# Replacements in a minibinder against exo-alpha-(1->6)-L-arabinopyranosidase

The target is exo-alpha-(1->6)-L-arabinopyranosidase from Streptomyces griseochromogenes.

Target sequence: MSYDRKRARADADDYIDMPSTPLYEFGAGRGYTTFRYDRVRLTRDSIGIDGTTRVLVDITNTGRRAGTEVVQLYVTDNQASVSLPYIRLRGVRKVRAEPGERVTVGFGITAGRDLTLVDERLRTVVEPGTFEIKIGSSSARIHLGATLTVT

Starting binder sequence: GKEEEVKALSRLYRELNEFVMQVFLEIDDSSEGGNGKSQPRLQDFFLEISRIIDAAYQVALKEIKKRR

Backbone model:
Amino acid sequence: MSYDRKRARADADDYIDMPSTPLYEFGAGRGYTTFRYDRVRLTRDSIGIDGTTRVLVDITNTGRRAGTEVVQLYVTDNQASVSLPYIRLRGVRKVRAEPGERVTVGFGITAGRDLTLVDERLRTVVEPGTFEIKIGSSSARIHLGATLTVT
Amino acid sequence: GKEEEVKALSRLYRELNEFVMQVFLEIDDSSEGGNGKSQPRLQDFFLEISRIIDAAYQVALKEIKKRR
């Protein structure tokens, strides 16, 4: 039955064919409540090429129903010597919160694991520089950010 | 041309990341013990796959640029 195919296809195709819809979005979900991303902080904002840090994120359920949010951490390398995806997934946490509840979510970041690139000789390396830690509800819906320096 | 190959690669990258995310969330839901938190070992496994996808993307992009 293809009656409302135009309307149904337009609704279903908004993320595929619409020029204003990001073709590269992933991680989008649907919930029955709303979350506010309150703040992000790093336990260390400067680490060595073999160092680690933690990313702490506070979110609040601002709706009237309990719900689950998929909190996602992405990284952008500001000084990559090679072409990289603008955004790379490096953390995922499911968080349940009651109405009005604020929850703190933590992510570990290890430079030698999470901040690597493949260089011109096909070696996996960490390059010193700055990285943007991006916290969002999808790859296109970023709510908070912090800068991590690698020395 | 190279532009079309890069666009195809970018689309594949998005689709692979979406697939990994969906599988992780589906498995996590079915194995959830009732506390609503993600399992650490499962999360580490899927993030390792994500890092492999990133590396493959980098290599493929380099090969596209190297030709012609």
């Amino acid at each position: 039955m293809s009656y409302d195919r135009k309307r149904a296809r337009a609704d279903a195709d908004d993320y595929i064919d619409m020029p204003s819809t990001p073709l590269y979005e992933f991680g989008a979900g649907r919930g029955y409540t709303t979350f506010r991303y309150d703040r992000v902080r790093l336990t260390r904002d400067s680490i060595g090429i073999d160092g680690t840090t933690r990313v702490l994120v506070d979110i609040t359920n601002t709706g009237r129903r309990a719900g689950t949010e998929v909190v996602q951490l992405y990284v952008t390398d500001n000084q990559a010597s090679v072409s990289l995806p603008y955004i790379r997934l490096r953390g995922v946490r499911k968080v349940r919160a009651e109405p009005g509840e604020r929850v703190t979510v933590g992510f570990g970041i290890t430079a030698g694991r999470d901040l690597t690139l493949v260089d011109e000789r096909l070696r996996t390396v960490v390059e010193p520089g700055t990285f943007e830690i991006k916290i969002g509800s999808s790859s296109a819906r970023i709510h908070l950010g912090a800068t991590l320096t690698v020395t | 041309g190279k532009e079309e190959e890069v666009k195809a690669l970018s689309r594949l990258y998005r689709e692979l990341n979406e697939f990994v995310m969906q599988v992780f969330l589906e498995i996590d839901d079915s194995s959830e013990g009732g506390n609503g938190k993600s399992q650490p070992r499962l999360q580490d496994f899927f993030l390792e796959i994500s890092r492999i996808i990133d590396a493959a993307y980098q290599v493929a992009l380099k090969e596209i640029k190297k030709r012609r």

Every structure and binding outcome here comes from computation rather than experiment.

## Tyr13Met + Asp54Gln

The binder's Tyr13, in helix 1, rests on target Pro85, while its Asp54, in helix 2, lies against target Arg88 and forms a salt bridge with Arg90. Under Tyr13Met + Asp54Gln, predicted affinity falls steeply, and the starting design remains the incumbent, the best so far.

No reliable complex emerges. Removing a negative charge beside the target's arginines is a plausible cause, but the loss of the aromatic ring may also count.

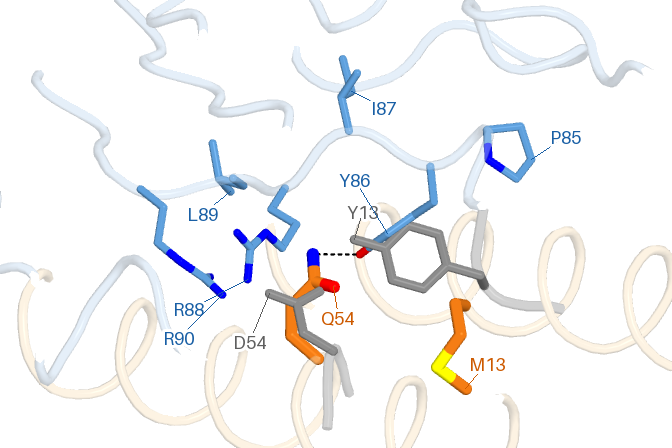
Tyr13Met and Asp54Gln near target Pro85, Arg88 and Arg90, with old side chains gray, new ones orange and target residues blue. Dashes in these pictures mark polar contacts in a single prediction; some don't hold up in repeat predictions, and the text doesn't count them.

## Arg14Glu + Phe24Leu

In helix 1, Arg14 contacts target Tyr24 and Glu25, and Phe24 covers target Val92. Bearing Arg14Glu + Phe24Leu, the binder is predicted to bind about as strongly as the incumbent, which stays.

The binder repositions, Glu14 loses steady contact, and Leu24 makes a backbone hydrogen bond with target Lys94. Neither original side chain seems essential.

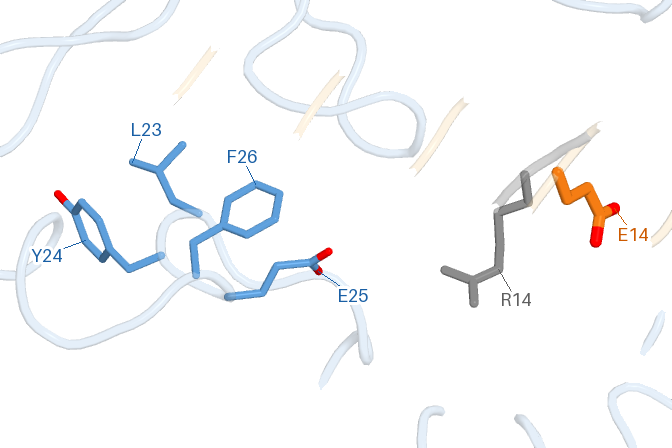
Arg14Glu beside target Tyr24 and Glu25.

## Gln43Met + Leu47Gly

In helix 2, Gln43 hydrogen-bonds to target Arg93 and the Val92 backbone, and Leu47 lies across target Leu89, Arg90 and Gly91. In the Gln43Met + Leu47Gly variant, modelled recognition of the target is essentially intact, and the incumbent stands.

Neither new residue holds a contact. In the shifted pose, however, binder Phe46 reaches target Leu89 and binder Leu25 reaches target Val92, which may compensate.

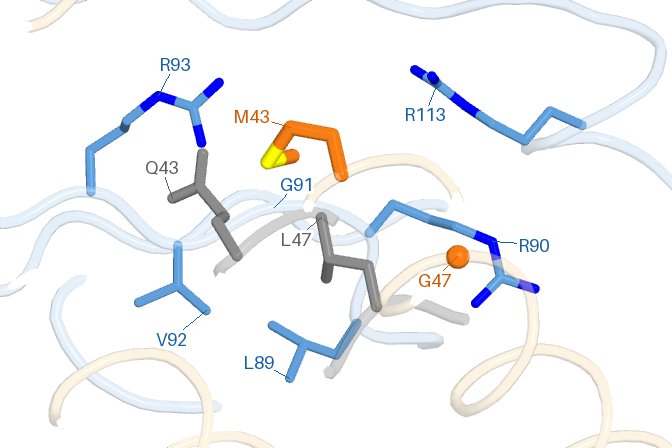
Gln43Met and Leu47Gly along target Leu89 to Arg93.

## Glu18Gln + Lys65Thr

The binder's Glu18 sits against target Phe26 and hydrogen-bonds to the Gly27 backbone; Lys65, late in helix 2, only grazes target Ser83. This mutant leaves predicted binding roughly preserved and is not kept.

Gln18 merely brushes Phe26, while Thr65 meets target Ile16. The charge and hydrogen bond of Glu18 appear dispensable here.

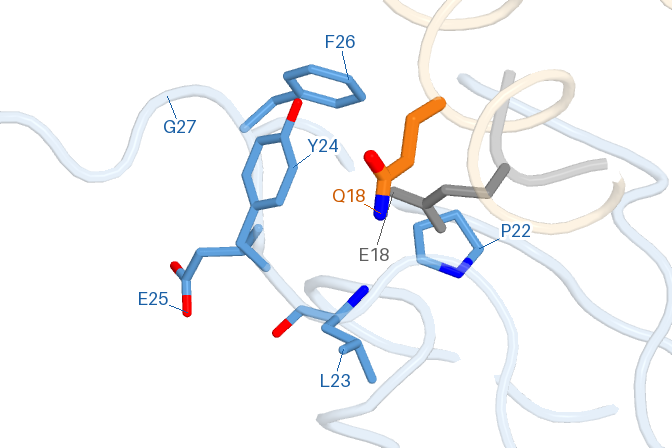
Glu18Gln near target Phe26 and Gly27.

## Leu25Asn + Lys37Arg

Leu25 of helix 1 presses on target Val70 and Lys94, and Lys37, in the binder's loop, hardly reaches Lys94. With Leu25Asn + Lys37Arg, the binder is expected to rank below the incumbent.

Asn25 makes a backbone hydrogen bond with Lys94 but gives up the packing, and Arg37 has no lasting contact. The likelier cost is at position 25, since a short polar amide covers a valine poorly.

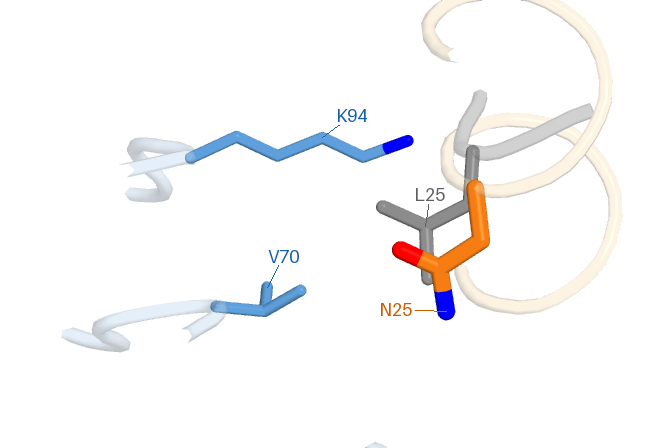
Leu25Asn facing target Val70 and Lys94.

## Met21His + Arg51Lys

Met21 of helix 1 nestles among target Gly27, Gln72, Leu89 and Val92. Arg51 of helix 2 lies against target Arg90 and the like-charged Arg113, and pairs with Asp114. Under these replacements, computed affinity drops far below the incumbent's.

No dependable pose is found. A rigid, polar imidazole may fit badly where a flexible, nonpolar methionine lay, although the lysine could share the blame.

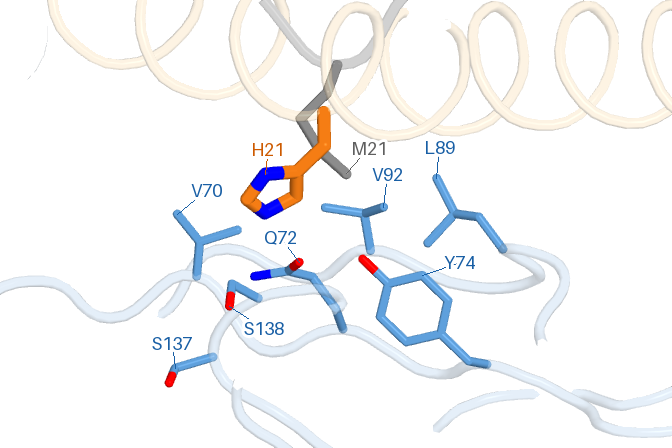
Met21His among target Gln72, Leu89 and Val92.

## Val59Ile + Lys62His

Toward the end of helix 2, Val59 skims target Val118 and Leu122, and Lys62 leans on target Glu120. Bearing Val59Ile + Lys62His, the binder is predicted to bind more strongly, and it becomes the incumbent.

The pose adjusts, and the larger Ile59 settles on Leu122. His62 contacts target Val82 and Val118 through Glu120, hydrogen-bonding to the backbones of Val118 and Asp119. Closer packing and polar anchoring could both contribute.

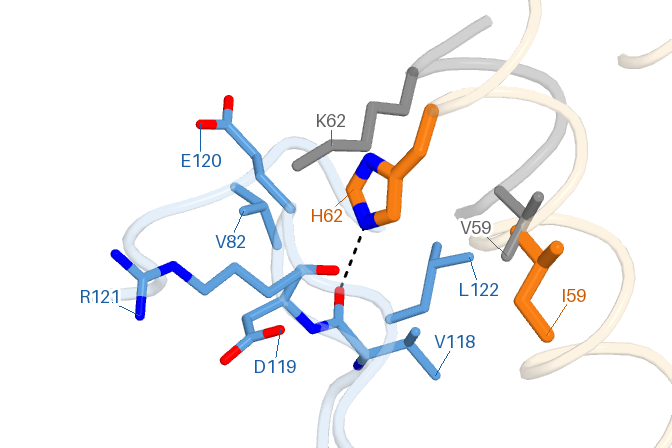
Val59Ile and Lys62His beside target Val82, Val118 to Glu120, and Leu122.

## Lys2Tyr + Asp28Asn + Asp54Met

The binder's Lys2 has no regular partner, whereas its Asp28 forms a salt bridge with target Lys94 and its Asp54 with target Arg90. In this variant, predicted recognition is far poorer, so the incumbent stays.

The complex cannot be modelled with confidence. Both acids are neutralized opposite basic residues, and the echo of the Asp54Gln mutant points toward position 54 without isolating it.

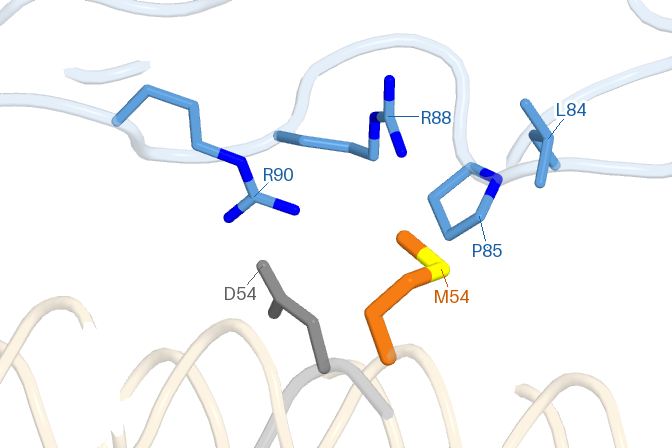
Asp54Met near target Arg88 and Arg90.

## Glu3Ile + Glu15Asp + Arg51Gln

In helix 1, Glu3 and Glu15 only graze target Tyr15 and Tyr24, respectively. Binder Arg51 still sits by target Arg90, Arg113 and Asp114. This mutant shows largely preserved binding in the model and is set aside.

Ile3 and Asp15 make no steady contact, and Gln51 hydrogen-bonds to target Thr116 as the binder shifts. That bond, with relief from repulsion by Arg113, may offset the lost salt bridge in this setting.

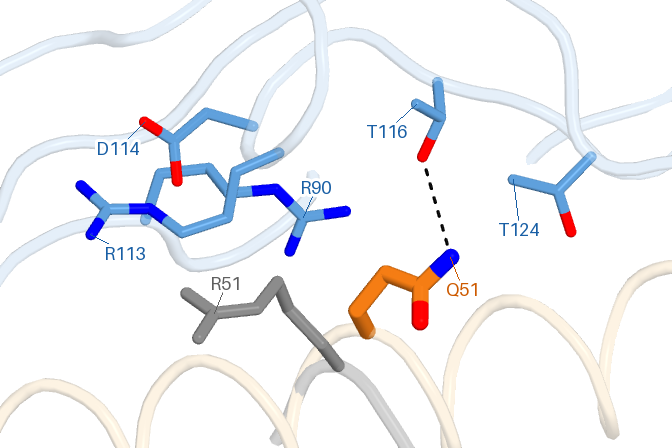
Arg51Gln near target Arg113, Asp114 and Thr116.

## Leu25Ile + Glu32Leu + Leu61Ala

The binder's Leu25 rests on target Val70, its Glu32 brushes target Lys94, and its Leu61 contacts target Ser83. With all three replaced, the binder is predicted to rank below the incumbent.

Ile25 keeps Val70, but Leu32 and Ala61 hold no contact. In the altered pose, binder Ile59 leaves target Leu122, and His62 loses target Val82 and its bond to Val118. Shrinking residue 61 may unsettle this end of helix 2.

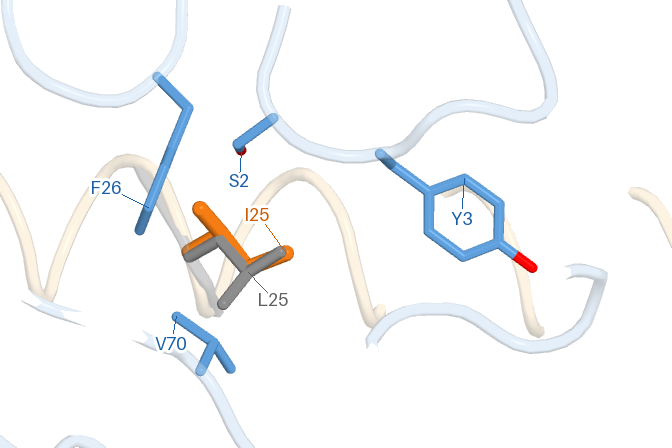
Leu25Ile near target Val70, with the old binder superimposed on the new pose.

## Glu15Gln + Met21Leu + Asn35Ser

The binder's Met21 contacts target Gly27 and Leu89, while Glu15 and the loop residue Asn35 skim target Tyr24 and Arg96, respectively. Under these replacements, predicted affinity hardly moves, and the incumbent is retained.

Gln15 loses contact and Ser35 remains marginal. Leu21 finds target Val92 in a shifted pose, suggesting that another aliphatic side chain can serve here.

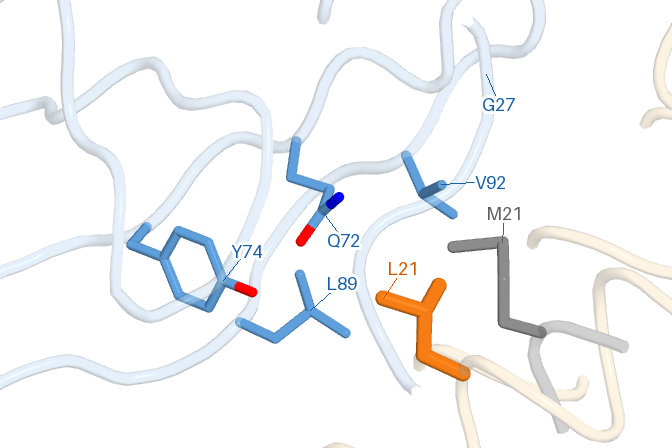
Met21Leu among target Gly27, Leu89 and Val92.

## Glu18Gln + Arg51Lys + Asp54Glu

The binder's Glu18 touches target Phe26, and its Arg51 and Asp54 form salt bridges with target Asp114 and Arg90, respectively. Bearing these replacements, the binder is expected to bind less strongly than the incumbent.

Gln18 makes only glancing contact, and Glu54 keeps its salt bridge. Lys51 loses Asp114 yet stays near Arg113, plausibly retaining repulsion without the compensating attraction. Binder Ile59 and His62 also lose contacts as the pose moves, so the longer acid may be costly too.

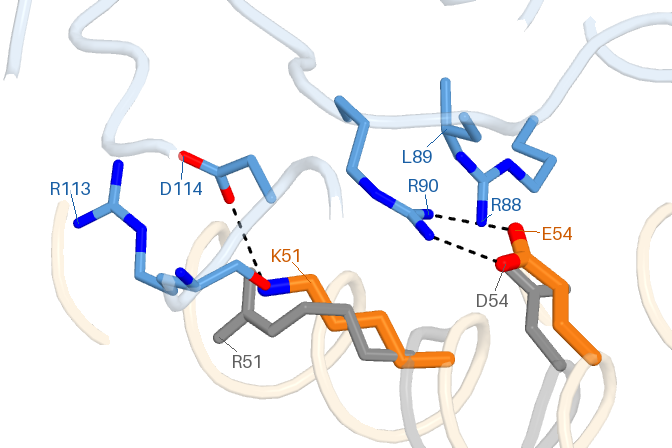
Arg51Lys and Asp54Glu facing target Arg88, Arg90, Arg113 and Asp114.

## Tyr13Arg + Phe46Leu

The binder's Tyr13 lies on target Pro85, and Phe46, in helix 2, has no steady target contact. In the Tyr13Arg + Phe46Leu variant, predicted recognition is better, and this mutant becomes the incumbent.

Arg13 keeps Pro85 and adds a hydrogen bond to the backbone of target Ile87, while Leu46 finds no steady partner. The new bond may help, but the pose also shifts, and Leu46 could act indirectly through the packing of the helices.

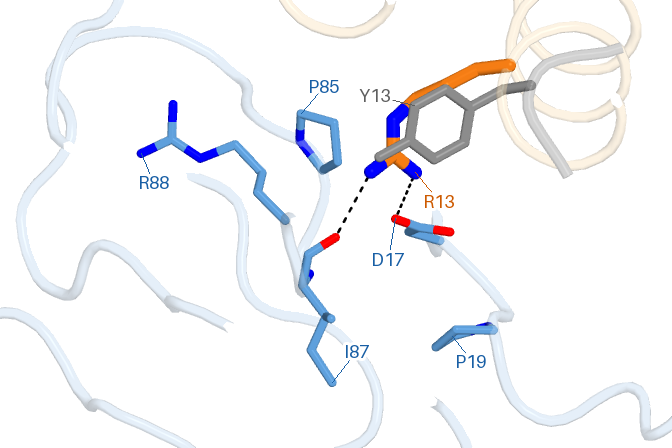
Tyr13Arg beside target Pro85 and Ile87.

## Arg13Asn + Phe24Tyr

The binder's Arg13 engages target Pro85 and Ile87, and its Phe24 covers target Val92 and makes a backbone hydrogen bond with Lys94. This mutant has about the same computed binding, so the incumbent stays.

Asn13 and Tyr24 keep the packing but lose the hydrogen bonds, while binder Ser38 gains one to the Lys94 backbone. The bond to Ile87 therefore seems replaceable.

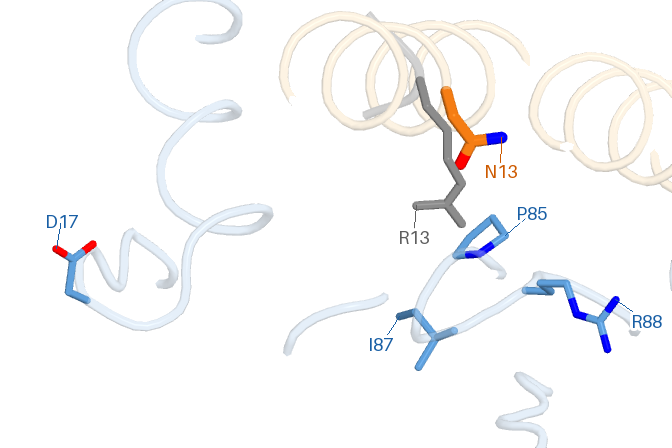
Arg13Asn beside target Pro85 and Ile87.

## Met21Asn + Leu61Tyr

The binder's Met21 now contacts target Gln72 and Leu89, and its Leu61 touches target Tyr15. With Met21Asn + Leu61Tyr, the binder is predicted to rank far below the incumbent.

Asn21 loses steady contact, and Tyr61 meets target Ser83 in a changed pose. Taken with the histidine and leucine mutants, this suggests that position 21 needs nonpolar bulk, though the tyrosine may add to the loss.

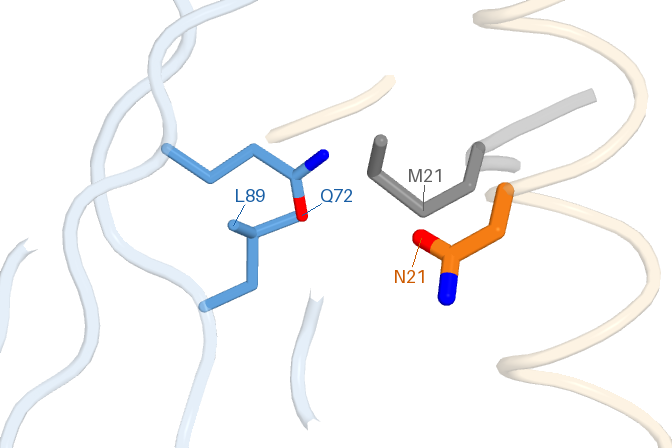
Met21Asn opposite target Gln72 and Leu89.

## Arg13Tyr + Arg51Gln

The binder's Arg13 contacts target Pro85 and Ile87, and its Arg51 contacts target Arg90, Arg113 and Asp114. Under Arg13Tyr + Arg51Gln, predicted affinity moves sharply downward, and the incumbent holds.

Tyr13 keeps its predecessor's contacts and adds target Phe26, while Gln51 again bonds to target Thr116. The pose shifts, loosening binder Leu47, Gln58 and His62. These contacts do not fully explain so large a fall: Tyr13 and Gln51 are tolerated together in the earlier Arg51Gln mutant, so the surrounding sequence probably matters.

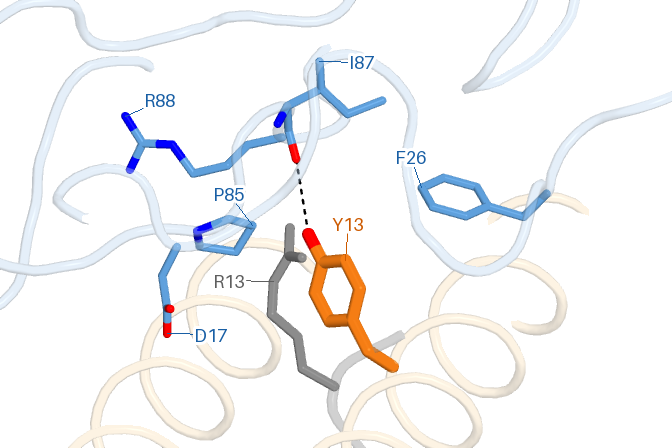
Arg13Tyr near target Phe26, Pro85 and Ile87.

## Val20Ala + Gln43Asn + Gln58Glu

The binder's Val20 has no steady contact, and its Gln43 now only grazes target Val92. Gln58, in helix 2, rests on target Leu84, Leu117 and Val118 and bonds to the Val118 backbone. Bearing these replacements, the binder is predicted to bind more strongly and takes over as the incumbent.

Ala20 stays out of contact, while Asn43 sits against Val92 and bonds to its backbone. Glu58 keeps Leu117 and Val118 and gains a hydrogen bond to target Tyr86, which binder Arg13 also reaches in the new pose. A carboxylate is a good hydrogen-bond acceptor, but the credit cannot be divided among the replacements.

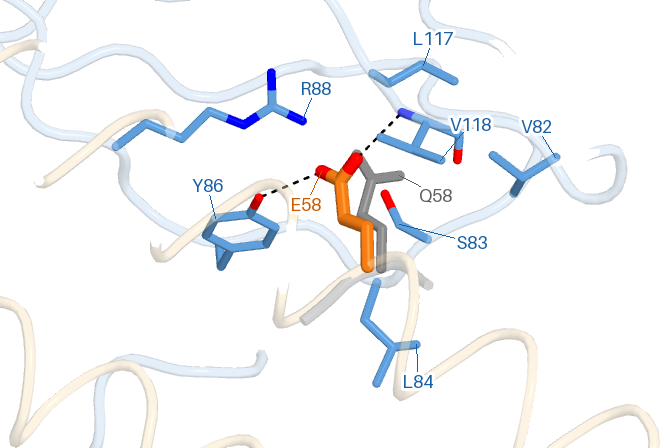
Gln58Glu among target Tyr86, Leu117 and Val118.

## Val6Ile + Ala8Arg + Glu48Ala

Val6, early in helix 1, touches target Leu84; binder Ala8 and Glu48 have no regular partners. In this variant, modelled recognition is about intact, and the incumbent remains.

None of the new residues holds a contact, so the packing against Leu84 appears to be a minor contribution.

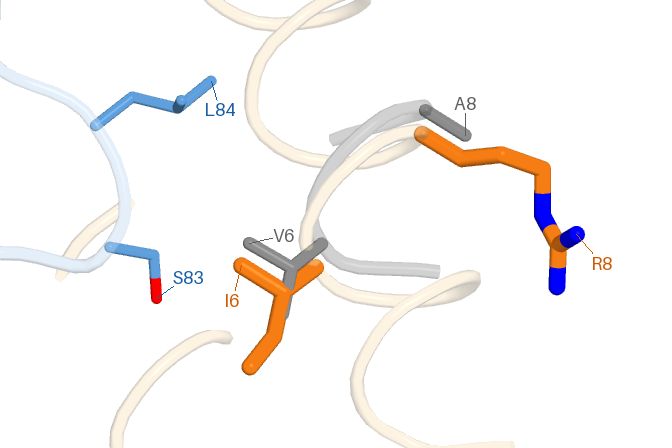
Val6Ile and Ala8Arg, shown with target Ser83 and Leu84.

## Met21Leu + Gly34Ser

The binder's Met21 lies among target Gly27, Gln72 and Leu89, and the loop residue Gly34 has no steady contact. This mutant roughly preserves predicted binding and is not carried forward.

Leu21 contacts target Leu89 and Val92, while binder Phe24 and Asn43 lose their packing on Val92. Ser34 finds no partner. Leucine again seems an adequate substitute for methionine.

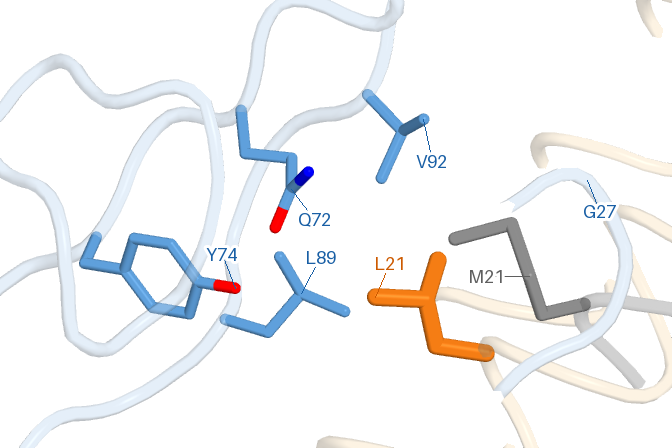
Met21Leu among target Gln72, Leu89 and Val92.

## The resulting design

The overall best is the Val20Ala + Gln43Asn + Gln58Glu mutant, which also inherits Val59Ile + Lys62His and Tyr13Arg + Phe46Leu. Its interface is modelled with confidence, and it is predicted to bind far better than the starting design.

Final binder sequence: GKEEEVKALSRLRRELNEFAMQVFLEIDDSSEGGNGKSQPRLNDFLLEISRIIDAAYEIALHEIKKRR

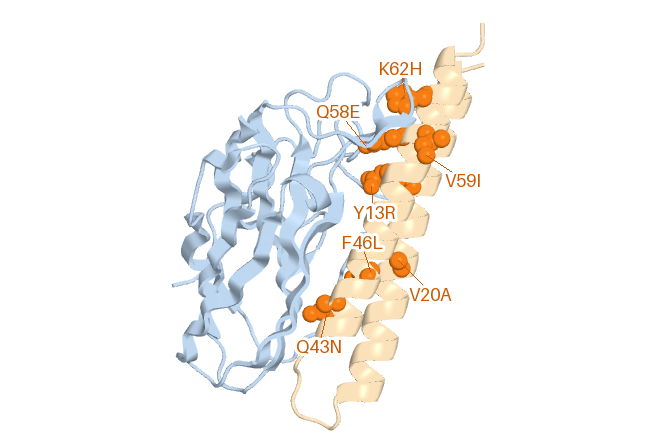
The final complex, with the target pale blue, the binder pale orange and side chains that differ from the start as orange spheres.

## What the predictions favor

On the target strands bearing Val70, Leu89 and Val92, the predictions favor nonpolar cover from helix 1: methionine or leucine at binder position 21, and leucine at 25. Mutants with polar residues at these positions all fare worse, although each carries another replacement.

Along helix 2, they favor Asp54 opposite target Arg90, and every mutant that neutralizes it loses a reliable pose. Arginine is the safest choice at binder position 51, facing target Asp114; lysine appears only in poorer mutants, and glutamine depends on context.

The predicted gains involve side chains that combine packing with hydrogen bonds to the target's backbone: binder Arg13 at target Ile87, Asn43 at Val92, Glu58 at Val118, and His62 at Val118 and Asp119. Binder Ile59 adds nonpolar contact with target Leu122, and leucine is best left at 61. Because these gains arrive in groups, they are best copied in groups.

Binder positions 14, 18 and 24 tolerate the replacements tried. The changes to avoid are polar side chains on the nonpolar patch, loss of the acid at 54, and those that pull the end of helix 2 away from target Val118 to Leu122.